Designing a nanobody against CheD

A leucine on a surface loop, flanked by charged and polar neighbours, is the landmark of this binding site. It belongs to CheD, a probable chemoreceptor glutamine deamidase from Pararhodospirillum, and the binder is a 116-residue nanobody. Every structure and binding effect described here is computed rather than measured.

Target sequence: MIPMTNDPTISRRRVVDPRTGSTLIRLQRSEHHVSRVLSEVLSCEIAACVALCVHDGQRSLGGMMSVLLPARSQDAMVSAACERYGVHVLERLFIDLERAGGRRTRLEARLYGGAERDPADLSAGPRTVALIERVLEEWGIVISEQDTGGLNVRRVQFSPVTGRARVSVLDEVRADQILLQEVRRAPVLMHGPSGTIEVYE

Starting nanobody: QVQLVESGGGLVQPRGSLRLSCAASGFTFSSYDMSWYRQAPGKEREMVSTIDSNGALTNYSDSVKGRFTISRDNAKNTVYLHMNSLKPEDTAVYYCNAFIRYEDPWGQGTQVTVSS

The two are predicted to dock like this:
Amino acid sequence: MIPMTNDPTISRRRVVDPRTGSTLIRLQRSEHHVSRVLSEVLSCEIAACVALCVHDGQRSLGGMMSVLLPARSQDAMVSAACERYGVHVLERLFIDLERAGGRRTRLEARLYGGAERDPADLSAGPRTVALIERVLEEWGIVISEQDTGGLNVRRVQFSPVTGRARVSVLDEVRADQILLQEVRRAPVLMHGPSGTIEVYE
Amino acid sequence: QVQLVESGGGLVQPRGSLRLSCAASGFTFSSYDMSWYRQAPGKEREMVSTIDSNGALTNYSDSVKGRFTISRDNAKNTVYLHMNSLKPEDTAVYYCNAFIRYEDPWGQGTQVTVSS
């Protein structure tokens, strides 16, 4: 079976569950995936990162992304670049969704994660939730379920075709491993040729 | 060219049963998930049921769960919907559909009418 999406920027890990025949696709920070395949389940484990799950029930397809804004900066140009980066990650998901035949006007959204756990900036998770909420409101997309903030580190499993999600809380040993992985995948900010701020993944 | 031809609809009494069939051609049927959708007058098309390419996994909308059964025969390039305990609200044109890149093909559909 060839995957529904061929986004070359997504790192994919696929594991087939031998009991159910479902294919688990793991997503990490700044990754997304869109699927129309009933046997595919999207999964992420997130501390400060925020998972956005979207489902088009009329077309039986959906997608998931994970994102976390970089730590706040006193430099206004850096802060603006980070917000634009967050919006760009969202836009990539919705571009792929539309290419697969989904429509923004039919989407139902679910939002998870965003814990106050980023060691560089405890507010990064909540700020990411707020950004996503603003964008979804502007686009007219209803959030049907939300479990964000606090200190929980979560595993999210989402079926794009059915729109169903399962969320569980991870223990602190596993949570430490997840936090390390989120830090390792932080985007890199650099000053560009004209003094602009470039954000690299 | 992809073609999907639905059949087996008709007029049926409440609590009755029907079996819908969808003959598929123009693509490698055994490589694709298949779905049934329905559209009642004045309403949007809605998902009824989906079955994966090898028939191991199925999904049903809440409104039909326990009453409808989807199945497929890859040797005959055919997907089926067995409908039991029919209700007037099941009255609709029923369509089968396949995951195929870009736009999903639609057939003419088959009318199911459950008398009240």

Numbering is sequential along each chain and follows no antibody scheme. At the start, the binder's T50, D52 and L57, all in the CDR2 loop, surround that leucine, target L38, while D33 in CDR1 hydrogen-bonds to its backbone. In CDR3, F99 rests against target R36 and D104 forms a salt bridge with target R59. Each trial makes substitutions in the best binder so far, called the parent.

Trial 1. Carrying F29→L in CDR1, the binder is predicted to attach far less firmly. F29 has no steady contact with CheD, yet the variant cannot be placed reliably on the target. The ring may support the loop from within.

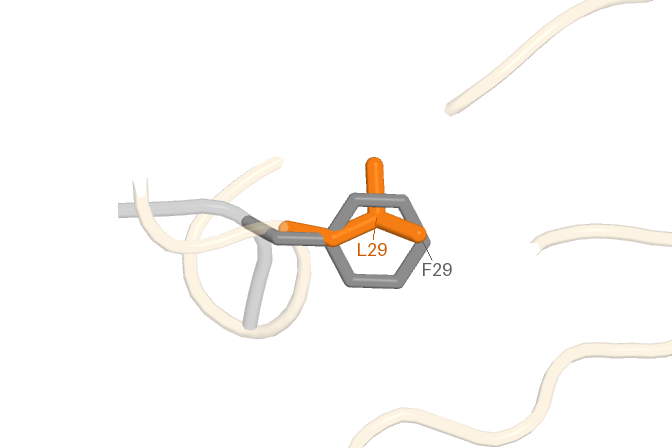
F29→L on the parent's pose, with the old side chain gray and the new one orange; target residues, blue elsewhere, are too distant to appear. Throughout, dashed lines are the polar contacts of just the one model drawn; the text follows the consensus of the predictions, so the two can differ.

Trial 2. The computed verdict on N59→D in CDR2, with F99→L and Y102→F in CDR3, is greatly reduced binding. In the parent, N59 lies against target T162 and F99 against target R36, while Y102 has no steady partner. No dependable complex emerges, and the blame cannot be divided.

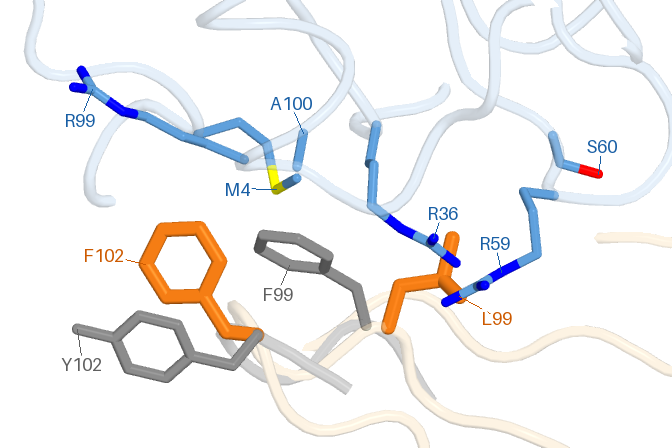
Y102→F and F99→L on the parent's pose, with target residues including R36, R59 and S60.

Trial 3. For the binder carrying I100→N in CDR3, predicted association is favored over the parent. Neither side chain holds the target steadily, but contacts change elsewhere. Binder D104 loses its salt bridge to target R59, while framework E44 pairs with target R103 and R106, and framework E46 settles against target Q58. The benefit seems indirect, bringing acidic residues to a basic surface. This variant becomes the parent.

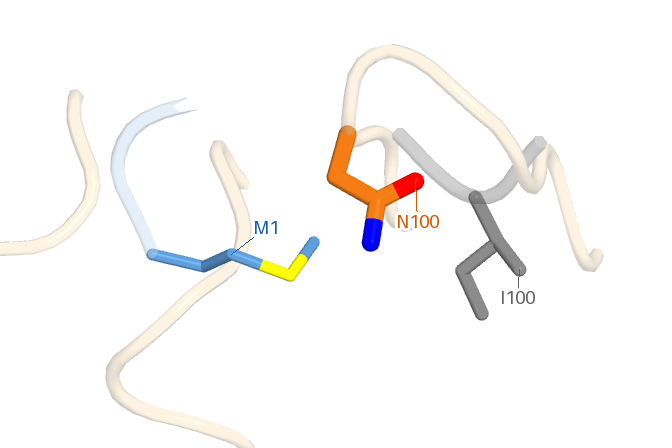
I100→N with target M1, the old binder overlaid on the new pose.

Trial 4. With D104→Y in CDR3, the binder is expected to attach less firmly. The parent's D104 now forms a salt bridge with target R36, and neutral tyrosine offers no steady replacement. Binder R101 also loses its salt bridge to target E40, along with its proximity to the like-charged target R14. The lost attractions probably outweigh that relief.

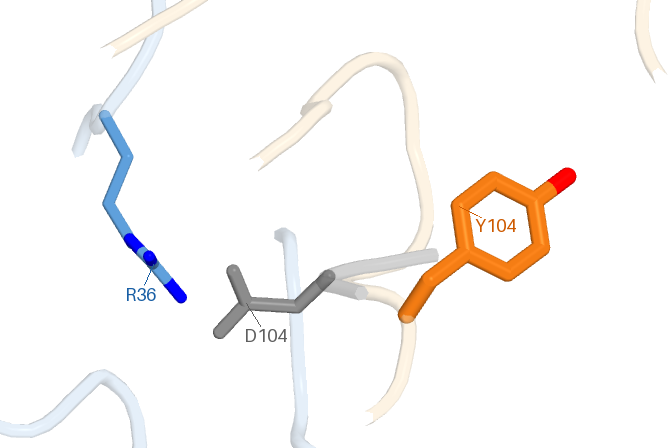
D104→Y beside target R36.

Trial 5. The modelled verdict on S31→D and D33→E in CDR1, with I51→L in CDR2, is much weaker binding. Of the original residues, S31 has no steady contact, I51 grazes target L38, and D33 hydrogen-bonds to that leucine's backbone. A longer glutamate could misalign this bond, but the variant's placement is too uncertain to tell.

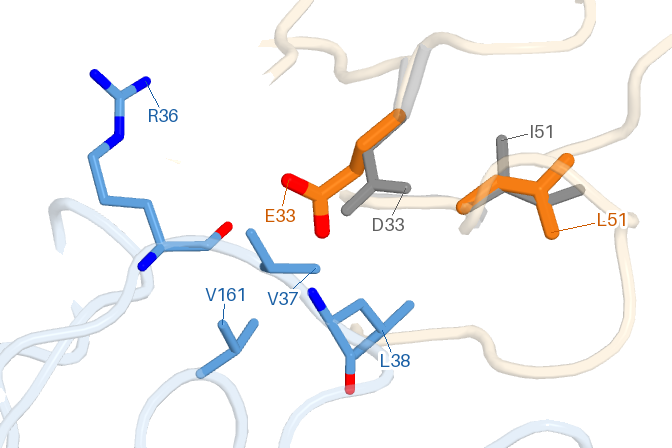
D33→E and I51→L on the parent's pose, with target R36, V37, L38 and V161.

Trial 6. For the binder carrying L57→D and N59→F in CDR2, predicted association is strongly disfavored relative to the parent. L57 normally covers target L38 and S39, while N59 touches target T162 and hydrogen-bonds to the backbone of target V161. The variant finds no convincing fit. Placing a charge beside leucine and removing a hydrogen-bonding amide could each be costly.

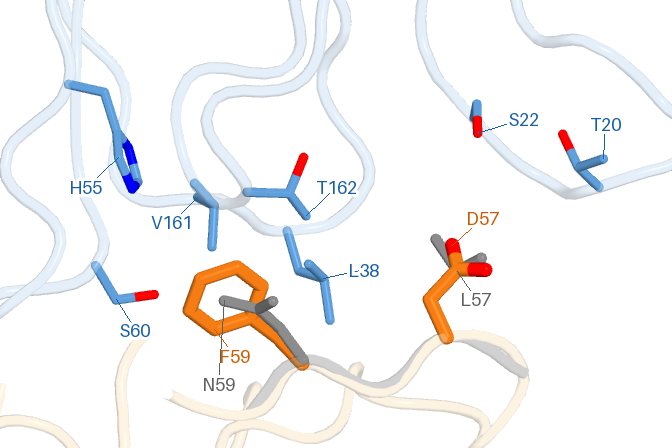
N59→F and L57→D on the parent's pose, with target residues including L38, V161 and T162.

Trial 7. Carrying I51→L and L57→I in CDR2, the binder is predicted to hold less firmly. Position 51 still brushes target L38, and position 57 still lies against target L38 and S39. The contacts do not explain the loss, though altered branching may affect the fit.

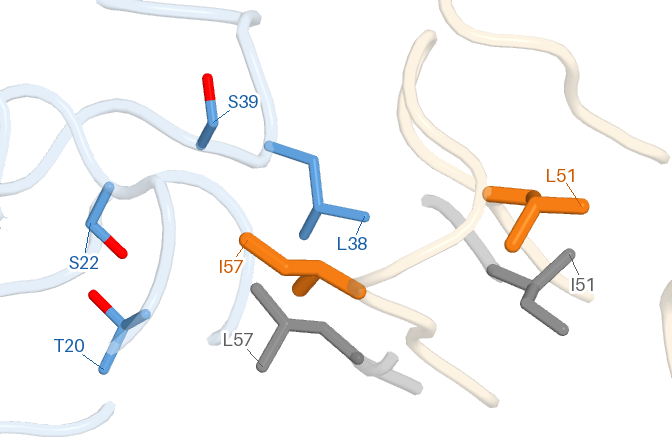
L57→I and I51→L with target T20, S22, L38 and S39.

Trial 8. The computed verdict on F99→Y and N100→S in CDR3 is sharply reduced binding. F99 leans on target R36 in the parent, whereas N100 has no steady partner. Tyrosine's hydroxyl might be hard to accommodate, or serine might reshape the loop. With no reliable complex, both explanations stay open.

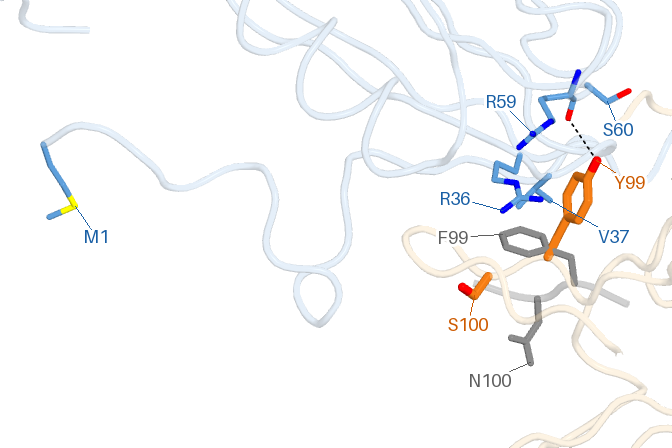
F99→Y and N100→S with target residues including R36, V37 and R59.

Trial 9. With D33→I in CDR1, plus F99→I and Y102→L in CDR3, modelled association is heavily disfavored relative to the parent. Isoleucine's side chain can supply neither D33's hydrogen bond to target L38 nor F99's flat face against target R36. Y102 has no steady contact to lose. Either isoleucine could explain why no clear binding arrangement appears.

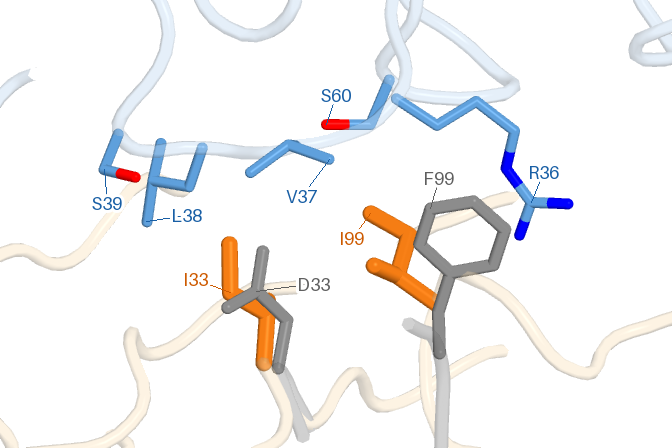
D33→I and F99→I on the parent's pose, with target residues including R36, V37 and L38.

Trial 10. Carrying D52→Y and A56→G in CDR2, the binder is expected to attach much less firmly. D52 sits against target L38 in the parent, and A56 just reaches target T20. The variant's position is unresolved, perhaps because tyrosine crowds the leucine or glycine loosens the loop.

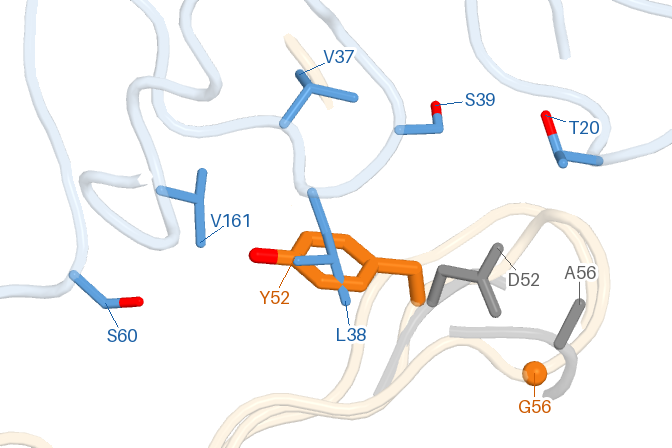
D52→Y and A56→G on the parent's pose, with target residues including T20, L38 and S39.

Trial 11. The predicted verdict on T58→N in CDR2 and D104→S in CDR3 is improved binding. Position 58 only skims target L38 before and after. Serine trades the salt bridge with target R36 for a hydrogen bond, and binder N97 also bonds to that arginine, while binder N59 loses its bond to target V161. The new polar network may help, although neither substitution is tested alone. Both are carried forward.

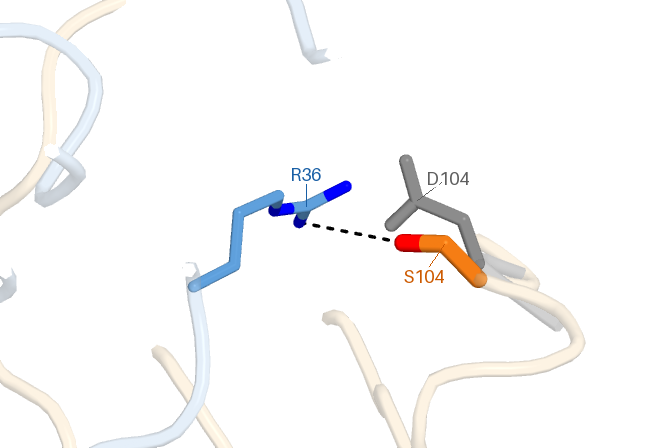
D104→S beside target R36.

Trial 12. For the binder carrying D33→L in CDR1 and A56→D in CDR2, computed association is far less favorable than the parent's. Leucine cannot reproduce D33's hydrogen bond to target L38, and aspartate adds charge where A56 brushes target T20. No trustworthy complex results. Suspicion again falls on position 33, without isolating it.

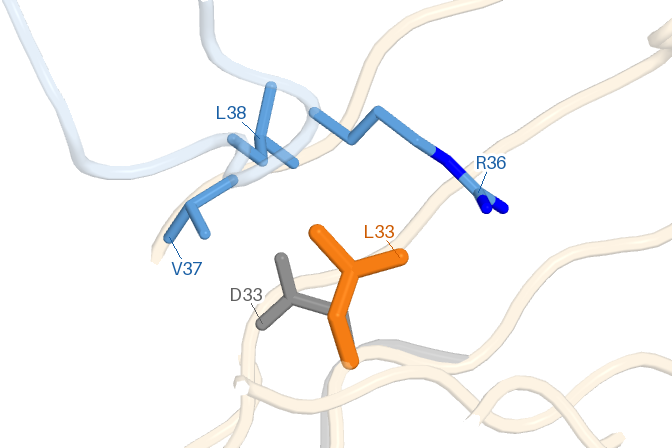
D33→L on the parent's pose, with target R36, V37 and L38.

Trial 13. With F99→L and S104→M in CDR3, the binder is predicted to attach far less firmly. The parent's F99 lies across target R36 and V37, and its S104 hydrogen-bonds to the same arginine. The variant has no well-defined placement, plausibly because R36 loses both its aromatic neighbour and the serine hydroxyl.

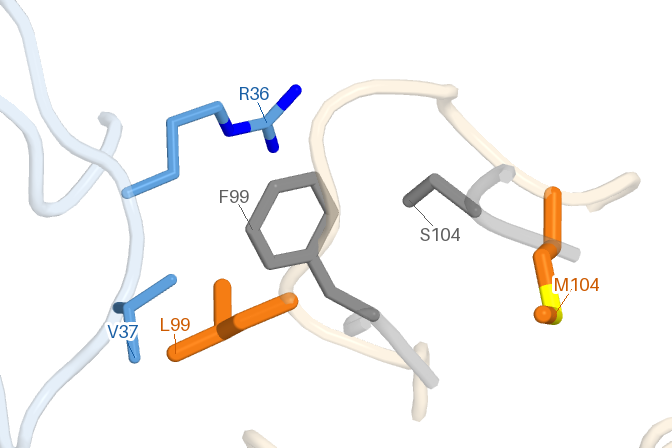
F99→L and S104→M with target R36 and V37.

Trial 14. The modelled verdict on D52→M in CDR2, with F99→D and R101→G in CDR3, is greatly reduced binding. These substitutions alter a neighbour of target L38, remove the ring against target R36 and V37, and delete the side chain that touches V37 and pairs with target E40. Any of them could account for the lack of a credible complex.

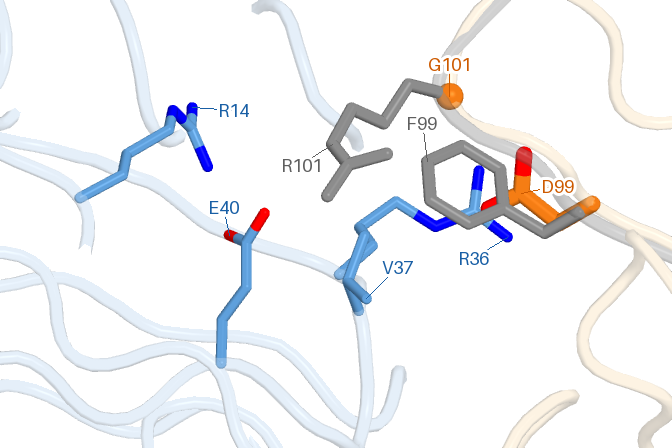
R101→G and F99→D on the parent's pose, with target R14, R36, V37 and E40.

Trial 15. For the binder carrying E103→R in CDR3, predicted association is disfavored relative to the parent. Glutamate only grazes target M1, and arginine finds no steady partner. So small a contact explains little, though reversing this charge may be unwelcome near an arginine-rich site.

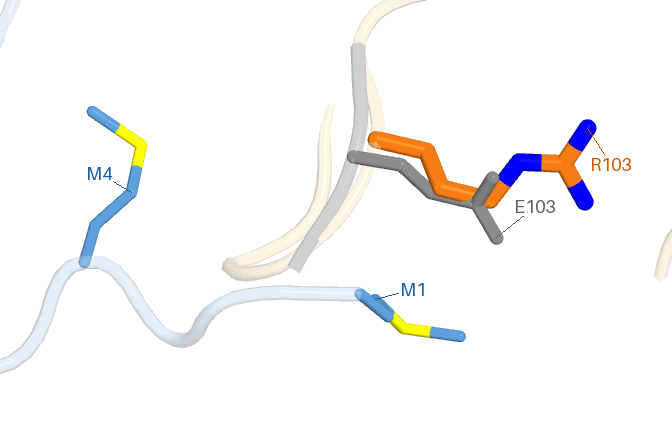
E103→R with target M1 and M4.

Trial 16. Carrying D52→N and S53→P in CDR2, the binder is expected to attach more firmly. Asparagine, close to aspartate in size, stays against target L38 and adds a hydrogen bond to the backbone of target T20, plausibly because its amide can act as a donor. Position 53 has no steady contact either way, but proline may stiffen the loop. The pair passes into the parent.

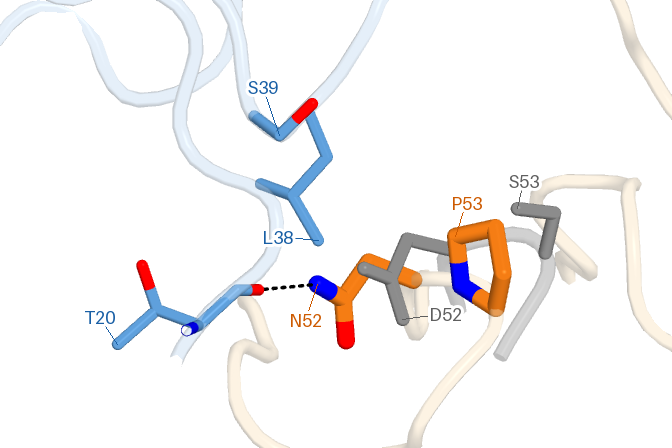
D52→N and S53→P with target T20, L38 and S39.

Trial 17. The computed verdict on S31→N in CDR1, with Y102→R and S104→D in CDR3, is improved binding. Aspartate restores the salt bridge with target R36, and framework Y37 gains a hydrogen bond to target R59. Positions 31 and 102 remain without steady contacts. All three substitutions are kept, but since they arrive together, they do not settle whether aspartate beats serine.

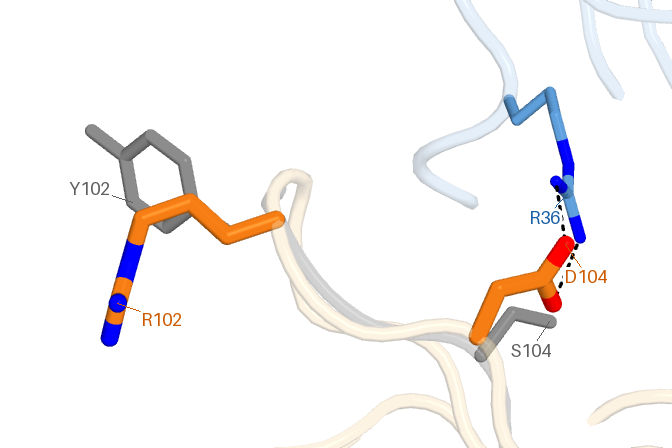
S104→D and Y102→R with target R36.

Trial 18. For the binder carrying F99→V in CDR3, modelled association is strongly disfavored relative to the parent. Valine still meets target R36 but no longer reaches V37, and the nanobody shifts. Binder Y37 and E44 lose their hydrogen bonds to target R59 and Q58 respectively, and binder N52 leaves target L38. This lone substitution suggests that the ring helps position the whole interface.

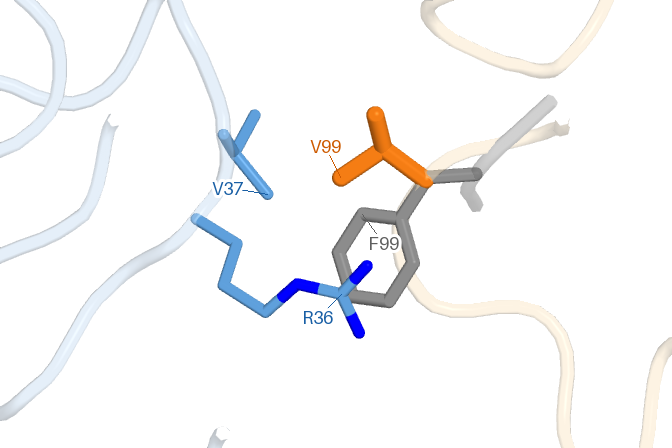
F99→V with target R36 and V37.

The best design comes from trial 17 and is predicted to bind far better than the start. It carries S31→N, D52→N, S53→P, T58→N, I100→N and Y102→R, with position 104 back at its original aspartate.

Final nanobody: QVQLVESGGGLVQPRGSLRLSCAASGFTFSNYDMSWYRQAPGKEREMVSTINPNGALNNYSDSVKGRFTISRDNAKNTVYLHMNSLKPEDTAVYYCNAFNRREDPWGQGTQVTVSS

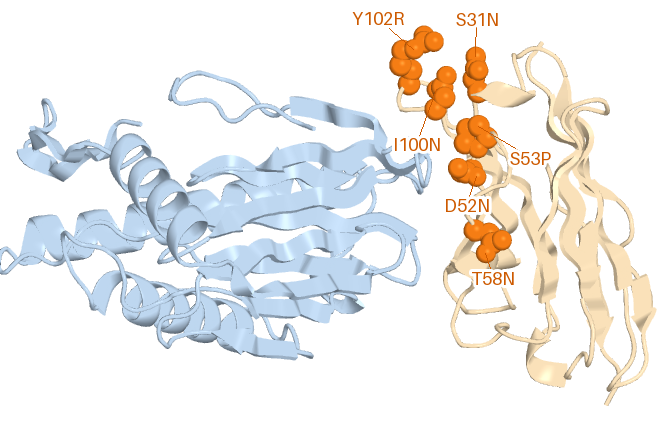
The final complex, with the target pale blue, the binder pale orange and side chains that differ from the start as orange spheres.

What does CheD want from a binder? The predictions favor a close fit around target L38, made by binder T50, N52 and L57, with D33 bonding to the leucine's backbone. A compact polar residue appears to suit position 52, although its hydrogen bond to target T20 does not persist in the final model.

In CDR3, they favor phenylalanine at 99 against target R36 and V37, arginine at 101 opposite target E40, and a small polar partner for R36, aspartate or serine, at 104. Asparagine is preferred to isoleucine at 100, apparently indirectly. The framework contributes too: Y37 bonds to target R59, E44 pairs with target R106, and E44 through M47 line target Q58.

The predictions argue against valine at 99, leucine at 29, arginine at 103 and tyrosine at 104, each tested alone. Every other variant that replaces F99, and every one that replaces D33 or L57, is also predicted to bind less well. Those substitutions always come with others, but the safest reading is to leave all three residues in place.